Client: My target is a bacterial DUF86 domain-containing protein, and the site is a mostly helical surface with adjoining loops.

The target sequence: MKPSERDAAHLWDMLDTARRAQELAAGVSYDALMADIRTRYALERALEIIGEAARRVSPTLRAKHPEIPWKGILGFRNVLAHEYGEIDYRRLHTIATEKIPALISALQQILGEQPAT

My starting nanobody: QVQLVESGGGLVQAGGSLRLSCAASGRIDSSYVMGWFRQAPGKERESVAAINLGGGSAHYADSVKGRFTISRDNSKNTVYLQMNSLKPEDTAVYYCAAMPLSTLFSPNPTSYWGQGTQVTVSS

A model of the two together, with the target as the first chain:
């Protein structure tokens, strides 16, 4: 598999997982999220998967797209953690409902620039 | 500092159309994503559409795909939401948002929000 094809595959994995996170969070209030442990775990895992896929994107492609917040994506767990290492579920809710849509549009832009997907 | 001003809301019959505008003032550039969110009474604010200002790639919520179109005019720092085939379920306050990609997942992310514009779709 060519290097460009591997990067596209990892970007696609990020995009697919981000879309699933958006679906899970669609219309979900913070209170509803706190009442639904299955959705909380699924969203936490979705963010971890996005970070794992981002880690596998080549340094070359990441350097071509410095506008993408690679450091933050790679460290989603650190972004979500409170001082004592507990998950900040308010922040999880904000990421899933407000920030993930922006990430999706950015990933679609990059994938539109790739010759094959 | 970025300030966002929405316009174009109003009352429309089901099946009708509206076009929302969001004018951005201040320092905004191609490294931003702009988008529309909406909040109906008693519901959480939800994403409607987003557009990457760098290349114009757009993303839509499933509930509006095929009916709404987001677009941009970077020369005017303005984003539009064309809403067609409107339904009573689309009734909400619509908010424009702008988010620099660089801080999207930082511990202190930056997000700019407009004041909102009311859209009411009557049956």
């Amino acid at each position: 598999m060519k290097p460009s094809e591997r990067d596209a595959a990892h970007l696609w994995d990020m995009l697919d997982t981000a879309r699933r996170a958006q679906e899970l969070a669609a219309g979900v209030s913070y209170d509803a999220l706190m009442a639904d442990i299955r959705t909380r775990y699924a969203l936490e895992r979705a963010l971890e998967i996005i970070g794992e896929a981002a880690r596998r994107v080549s340094p070359t492609l990441r350097a071509k797209h410095p506008e993408i917040p690679w450091k933050g994506i790679l460290g989603f767990r650190n972004v979500l953690a409170h001082e004592y290492g507990e998950i900040d579920y308010r922040r999880l809710h904000t990421i899933a409902t407000e920030k993930i849509p922006a990430l999706i549009s950015a990933l679609q832009q990059i994938l539109g620039e790739q010759p094959a997907t | 500092q970025v300030q966002l001003v929405e316009s174009g809301g109003g009352l429309v019959q089901a099946g009708g159309s509206l076009r929302l505008s969001c004018a951005a003032s201040g320092r905004i550039d191609s490294s931003y994503v702009m988008g529309w969110f909406r909040q109906a009474p008693g519901k959480e604010r939800e994403s409607v559409a987003a557009i990457n200002l760098g290349g114009g790639s757009a993303h839509y919520a499933d509930s509006v795909k095929g009916r709404f179109t987001i677009s941009r005019d970077n020369s005017k720092n303005t984003v539009y939401l064309q809403m067609n085939s409107l339904k009573p379920e689309d009734t909400a306050v619509y908010y424009c948002a702008a988010m620099p990609l660089s801080t999207l997942f930082s511990p202190n992310p930056t997000s700019y929000w407009g004041q909102g514009t009311q859209v009411t779709v009557s049956s």

Consultant: Every structure and outcome here is a computed prediction, not a measurement. Numbering runs sequentially along each chain, without an antibody scheme. Each mutant is compared with the parent sequence, the best design so far.

Client: Does L101N loosen the binder's hold on the target?

Consultant: Yes, the predicted hold is far weaker. In CDR3, L101 rests against target E67 and A106, while the mutant finds no reliable placement. A polar amide probably cannot replace leucine's nonpolar packing.

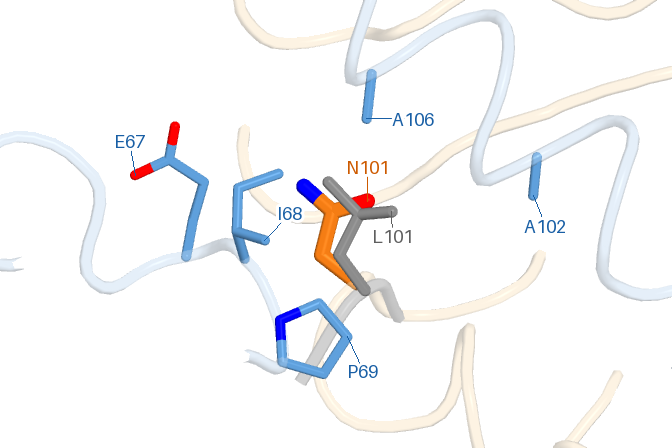
L101N is overlaid on the parent pose, with the old side chain gray, the new one orange and target residues, including E67 and A106, blue. These views use one predicted model apiece and draw its polar contacts as dashes; the description keeps to bonds found in a majority of the models.

Client: S57Y+S111P: keep or toss?

Consultant: Toss; predicted binding worsens greatly. S57 in CDR2 hydrogen-bonds to target Q109, and S111 in CDR3 to target K99. Tyrosine adds bulk and proline has no hydroxyl, so either could explain why the mutant fails to settle.

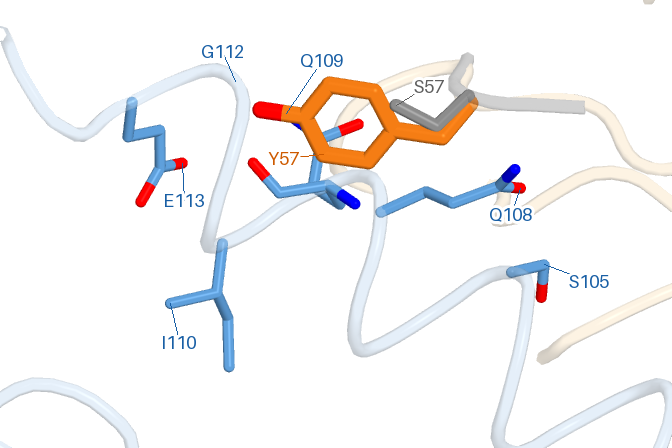
S57Y is overlaid on the parent pose near target Q108 and Q109.

Client: Does G55K+L101V give the target a stronger partner?

Consultant: No, a far weaker one is predicted, with no dependable pose. G55 in CDR2 only grazes target Q109. Lysine might strain that loop, or valine might fall short of leucine's contacts with target E67 and A106.

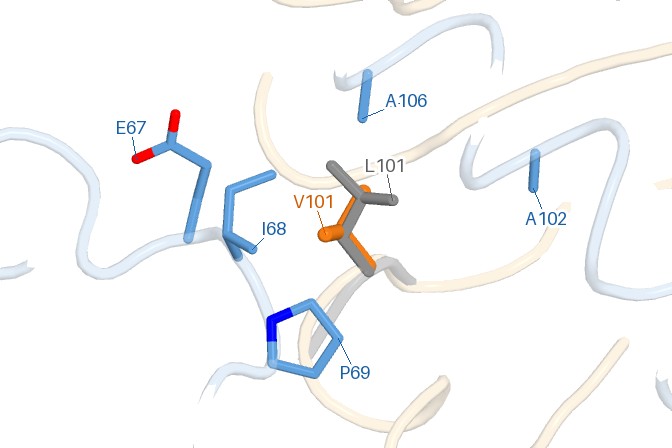
L101V is overlaid on the parent pose near target E67 and A106.

Client: Would I regret ordering V33E+G56E?

Consultant: Probably; modelled binding gets much worse, and the placement becomes uncertain. V33 in CDR1 touches target A102, and the binder's G56 backbone hydrogen-bonds to target Q109. Glutamate could bury a charge at the first position or distort the loop at the second.

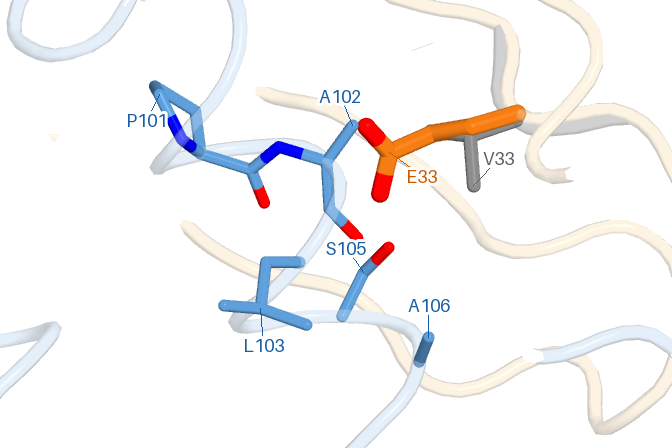
V33E is overlaid on the parent pose near target A102.

Client: Does S57T+T110N reduce the hold?

Consultant: No, the predicted hold is about the same, so the parent sequence stays. Threonine keeps a hydroxyl and the bonds to target Q109, and a backbone bond to target S105 appears, though some packing elsewhere goes. Binder position 110 makes no lasting contact either way.

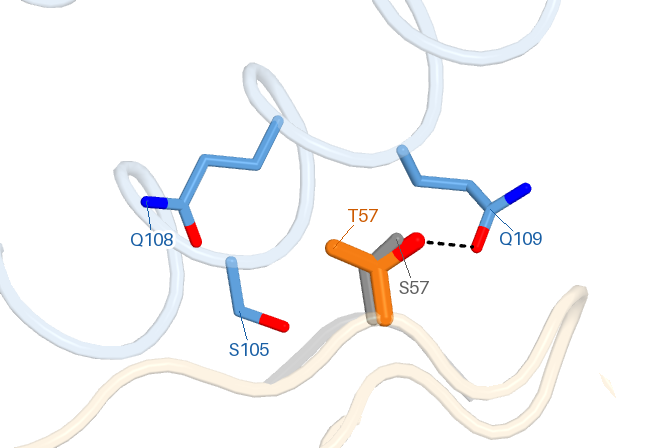
S57T is shown with target S105, Q108 and Q109.

Client: G55V: keep or toss?

Consultant: Toss; computed binding drops sharply, leaving no convincing pose. Glycine's faint contact with target Q109 doesn't explain that. Perhaps the loop needs a backbone shape that valine resists.

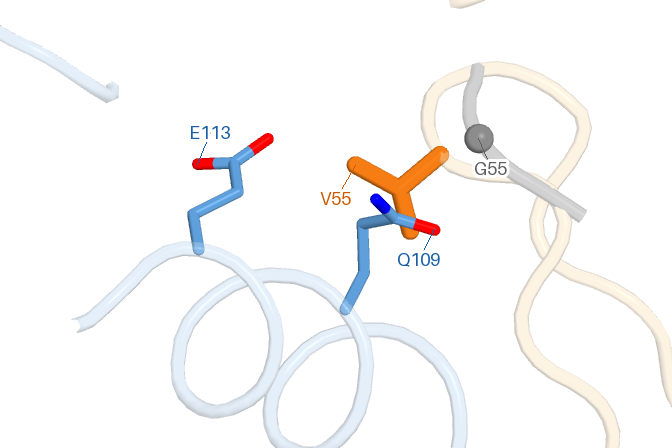
G55V is overlaid on the parent pose near target Q109 and E113.

Client: Does H59V make a stronger partner than the parent sequence?

Consultant: Yes, a far stronger one is predicted, and H59V carries forward. In CDR2, histidine hydrogen-bonds to target Q22 and touches P101, I104 and S105. Valine gives up that bond but stays against target I104 and S105, while binder S57 and the A58 backbone gain bonds to target Q108. A compact side chain may let this strand sit better against the helix.

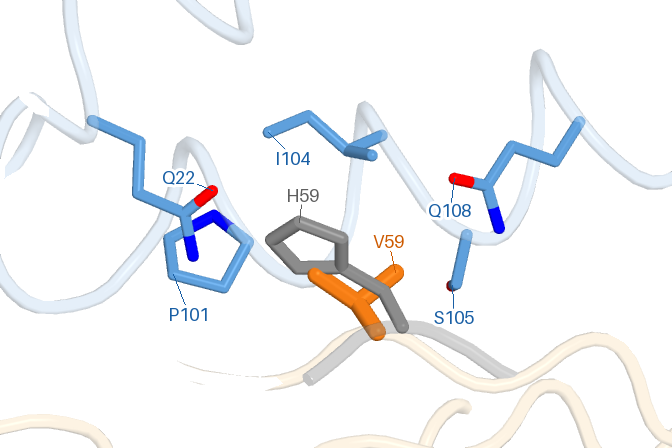
H59V is shown with target Q22, I104, S105 and Q108.

Client: Is S57A something I'd regret ordering?

Consultant: Probably; predicted binding gets much worse. Alanine loses serine's hydrogen bond to target Q108 and its packing against Q109. The binder's A58 backbone also lets go of target Q108, suggesting that the hydroxyl steadies its neighbour in this parent sequence.

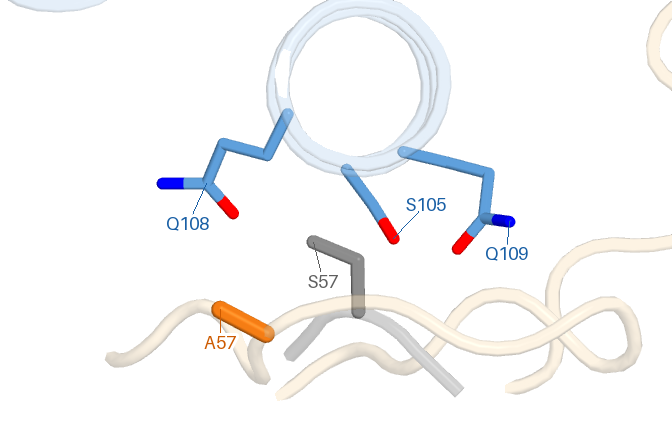
S57A is shown with target S105, Q108 and Q109.

Client: Does A58T+S111D weaken the hold?

Consultant: No, the modelled hold becomes firmer, and both edits join the parent sequence. D111 turns a hydrogen bond with target K99 into a salt bridge, while T58 keeps the backbone bond to target Q108. Binder N52, Y60 and F105 gain hydrogen bonds to target S105, Q22 and R91, respectively. Charge pairing is a plausible cause, but neither edit is tested alone.

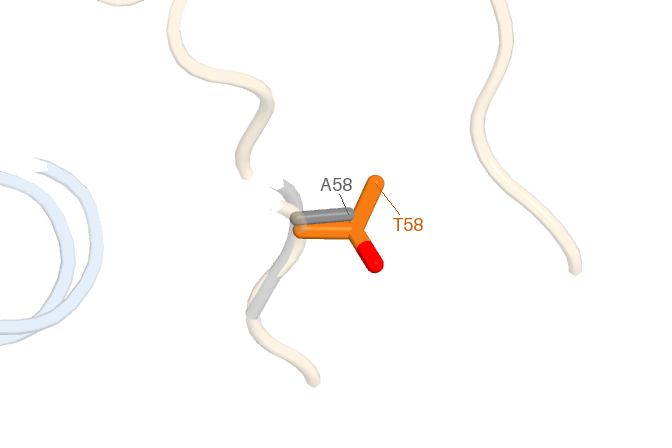
A58T is shown with no target residue near enough to draw.

Client: M99E+F105L: keep or toss?

Consultant: Toss; expected binding is far poorer, with no settled pose. In CDR3, F105 fills a largely hydrophobic patch including target P69, I73, F76, I95 and L103, while binder M99 brushes target E98 and K99. Leucine may fill the patch less well, or the new glutamate may repel target E98.

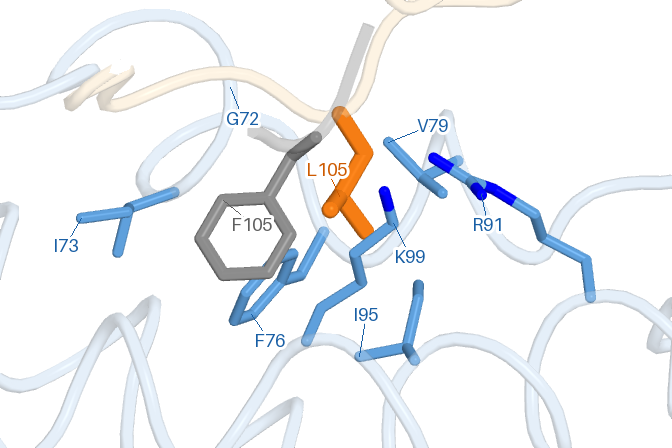
F105L is overlaid on the parent pose near target I73, F76 and I95.

Client: On the current parent sequence, does S57A make a stronger partner?

Consultant: No, a roughly equivalent one is predicted, so serine stays. Alanine loses the bond to target Q108 but lies against both Q108 and Q109. This time the backbone bond from binder position 58 survives, which may make the hydroxyl dispensable.

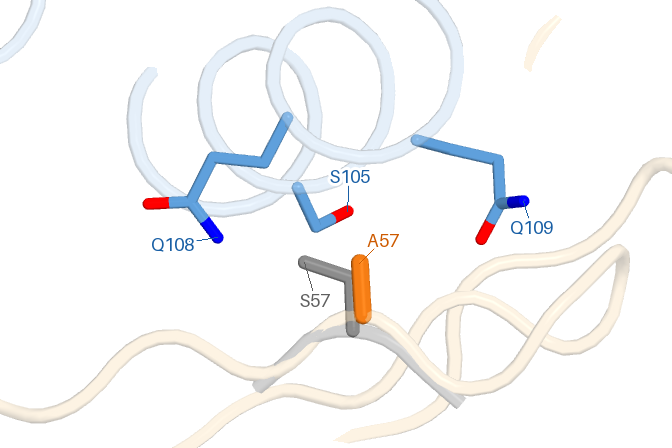
S57A appears beside target S105, Q108 and Q109.

Client: Would I regret ordering V59I?

Consultant: Probably; computed binding falls steeply. Isoleucine keeps valine's contacts with target P101 and I104 but loses S105, and binder N52 and Y60 lose their hydrogen bonds to the target. One extra carbon seems enough to disturb a tight fit.

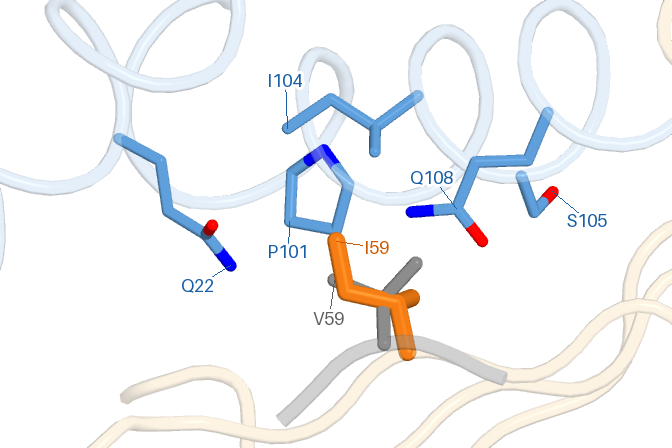
V59I is shown with target P101, I104 and S105.

Client: Does V59H+D111S reduce the hold?

Consultant: Yes, the predicted hold is greatly reduced. These reversions remove valine's compact fit against target P101, I104 and S105, and the salt bridge to target K99. No reliable pose remains, which the contacts don't fully explain, since the starting design docks with both residues.

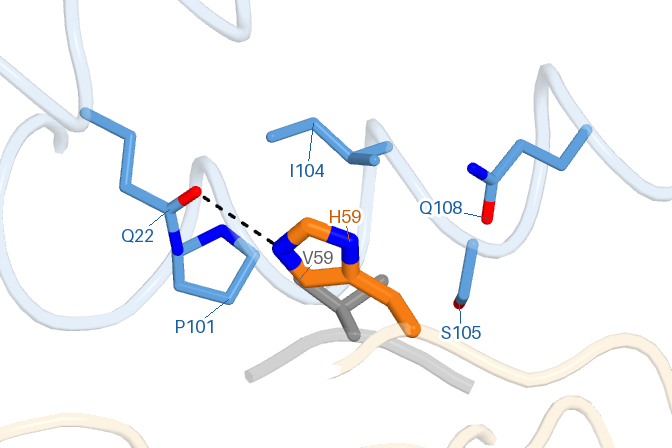
V59H is shown with target Q22, P101, I104 and S105.

Client: N52F+S102R: keep or toss?

Consultant: Keep; predicted binding improves, making this the parent sequence. In CDR2, F52 trades a hydrogen bond to target S105 for broader packing across S105, A106 and Q109. In CDR3, R102 only skims target P66, E67 and P69, though its charge could complement that glutamate. Either edit may be responsible.

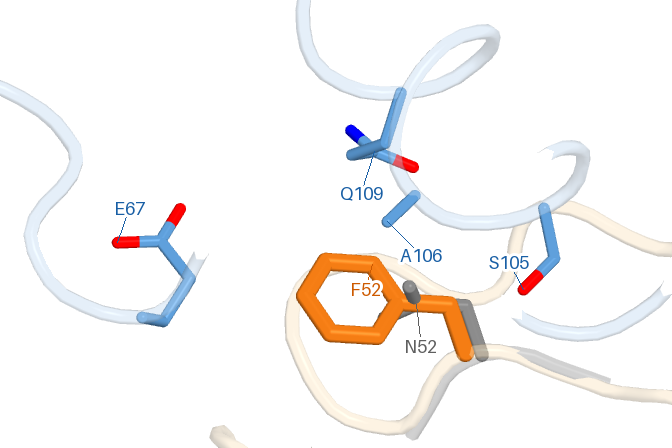
N52F is shown with target S105, A106 and Q109.

Client: Does F52W+G56N give the target a stronger partner?

Consultant: No, a weaker one is predicted. Tryptophan keeps phenylalanine's contacts and also reaches target E67, while N56, like glycine, hardly meets target Q109. The contacts don't explain the loss; ring bulk or altered loop geometry might.

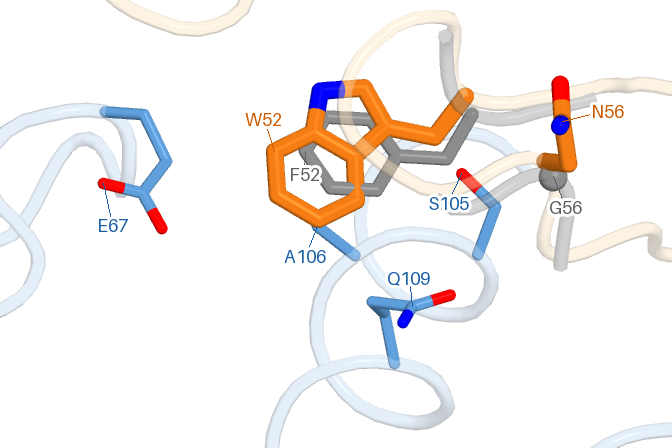
F52W+G56N is shown with target E67, S105, A106 and Q109.

Client: Is G54S+L104V an order I'd regret?

Consultant: Probably; modelled binding is much worse, without a trustworthy pose. L104 in CDR3 nestles against target K99, A102 and L103, which valine may be too short to reach. Binder G54 scarcely touches target Q109, but replacing it could reshape CDR2.

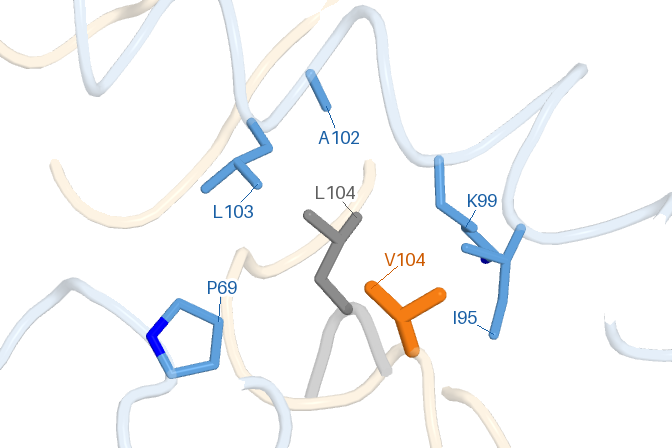
L104V is overlaid on the parent pose near target K99, A102 and L103.

Client: Does V59T+P107E loosen the hold?

Consultant: No, the predicted hold is essentially unaffected, and the parent sequence stays. Threonine, shaped like valine, keeps the contacts with target P101 and I104, suggesting that size matters more than polarity here. In CDR3, E107 largely loses proline's contact with target R91 and forms no salt bridge.

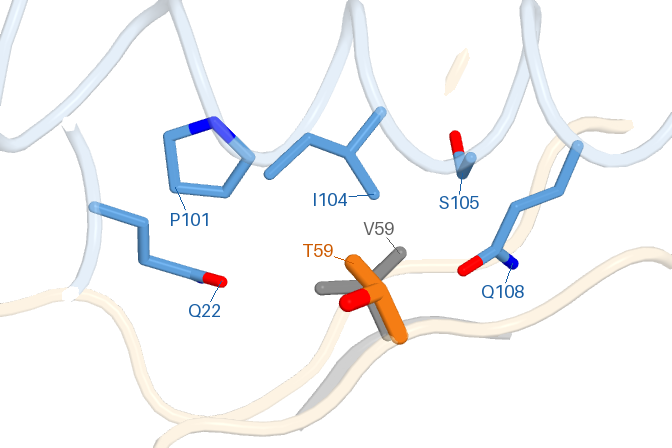
V59T is shown with target P101 and I104.

Client: A50M+F105L: keep or toss?

Consultant: Either; computed binding is about level, so the parent sequence stands. In CDR2, M50 reaches target P101, where alanine has no steady contact. Binder L105 stays in the hydrophobic patch, losing target K99 and L103 but gaining G72. Leucine can apparently serve here, perhaps helped by methionine, which casts suspicion on M99E in the earlier pair.

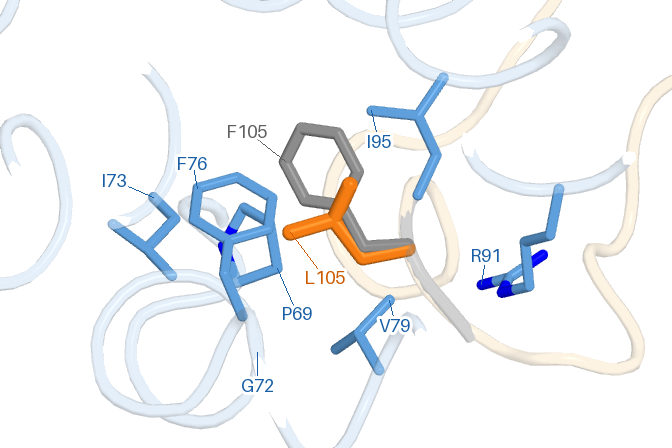
F105L is shown with target P69, G72, I73, F76 and I95.

Client: Which design is best overall?

Consultant: The one carrying N52F+A58T+H59V+S102R+S111D. It is predicted to bind far better than the start, with a confidently modelled interface.

Its sequence: QVQLVESGGGLVQAGGSLRLSCAASGRIDSSYVMGWFRQAPGKERESVAAIFLGGGSTVYADSVKGRFTISRDNSKNTVYLQMNSLKPEDTAVYYCAAMPLRTLFSPNPTDYWGQGTQVTVSS

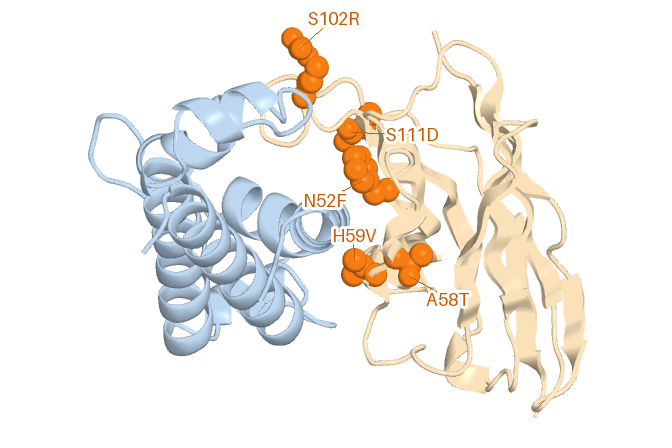
The whole final complex shows the target in pale blue and the binder in pale orange, with side chains that differ from the start as orange spheres.

Client: What does this target want from a binder?

Consultant: The predictions favor hydrophobic CDR3 side chains: L101 against target E67 and A106, L104 against target A102 and L103, and F105, or possibly leucine, in the patch around target I73 and F76. Complementary charges flank them, with binder D111, R45 and E44 pairing with target K99, E98 and R90, respectively.

In CDR2, they favor a compact, valine-sized residue at 59, the clearest single gain. Hydrogen bonds from binder 57 and the backbone of 58 engage target Q108, although the need for serine depends on context. Phenylalanine at 52 does well alongside R102.

They disfavor histidine or isoleucine at binder position 59, asparagine at 101 and valine at 55. On the weaker evidence of paired edits, they also argue against replacing binder G54 or G56, shortening L104, tryptophan at 52, tyrosine at 57, proline at 111, and glutamate at 33 or 99.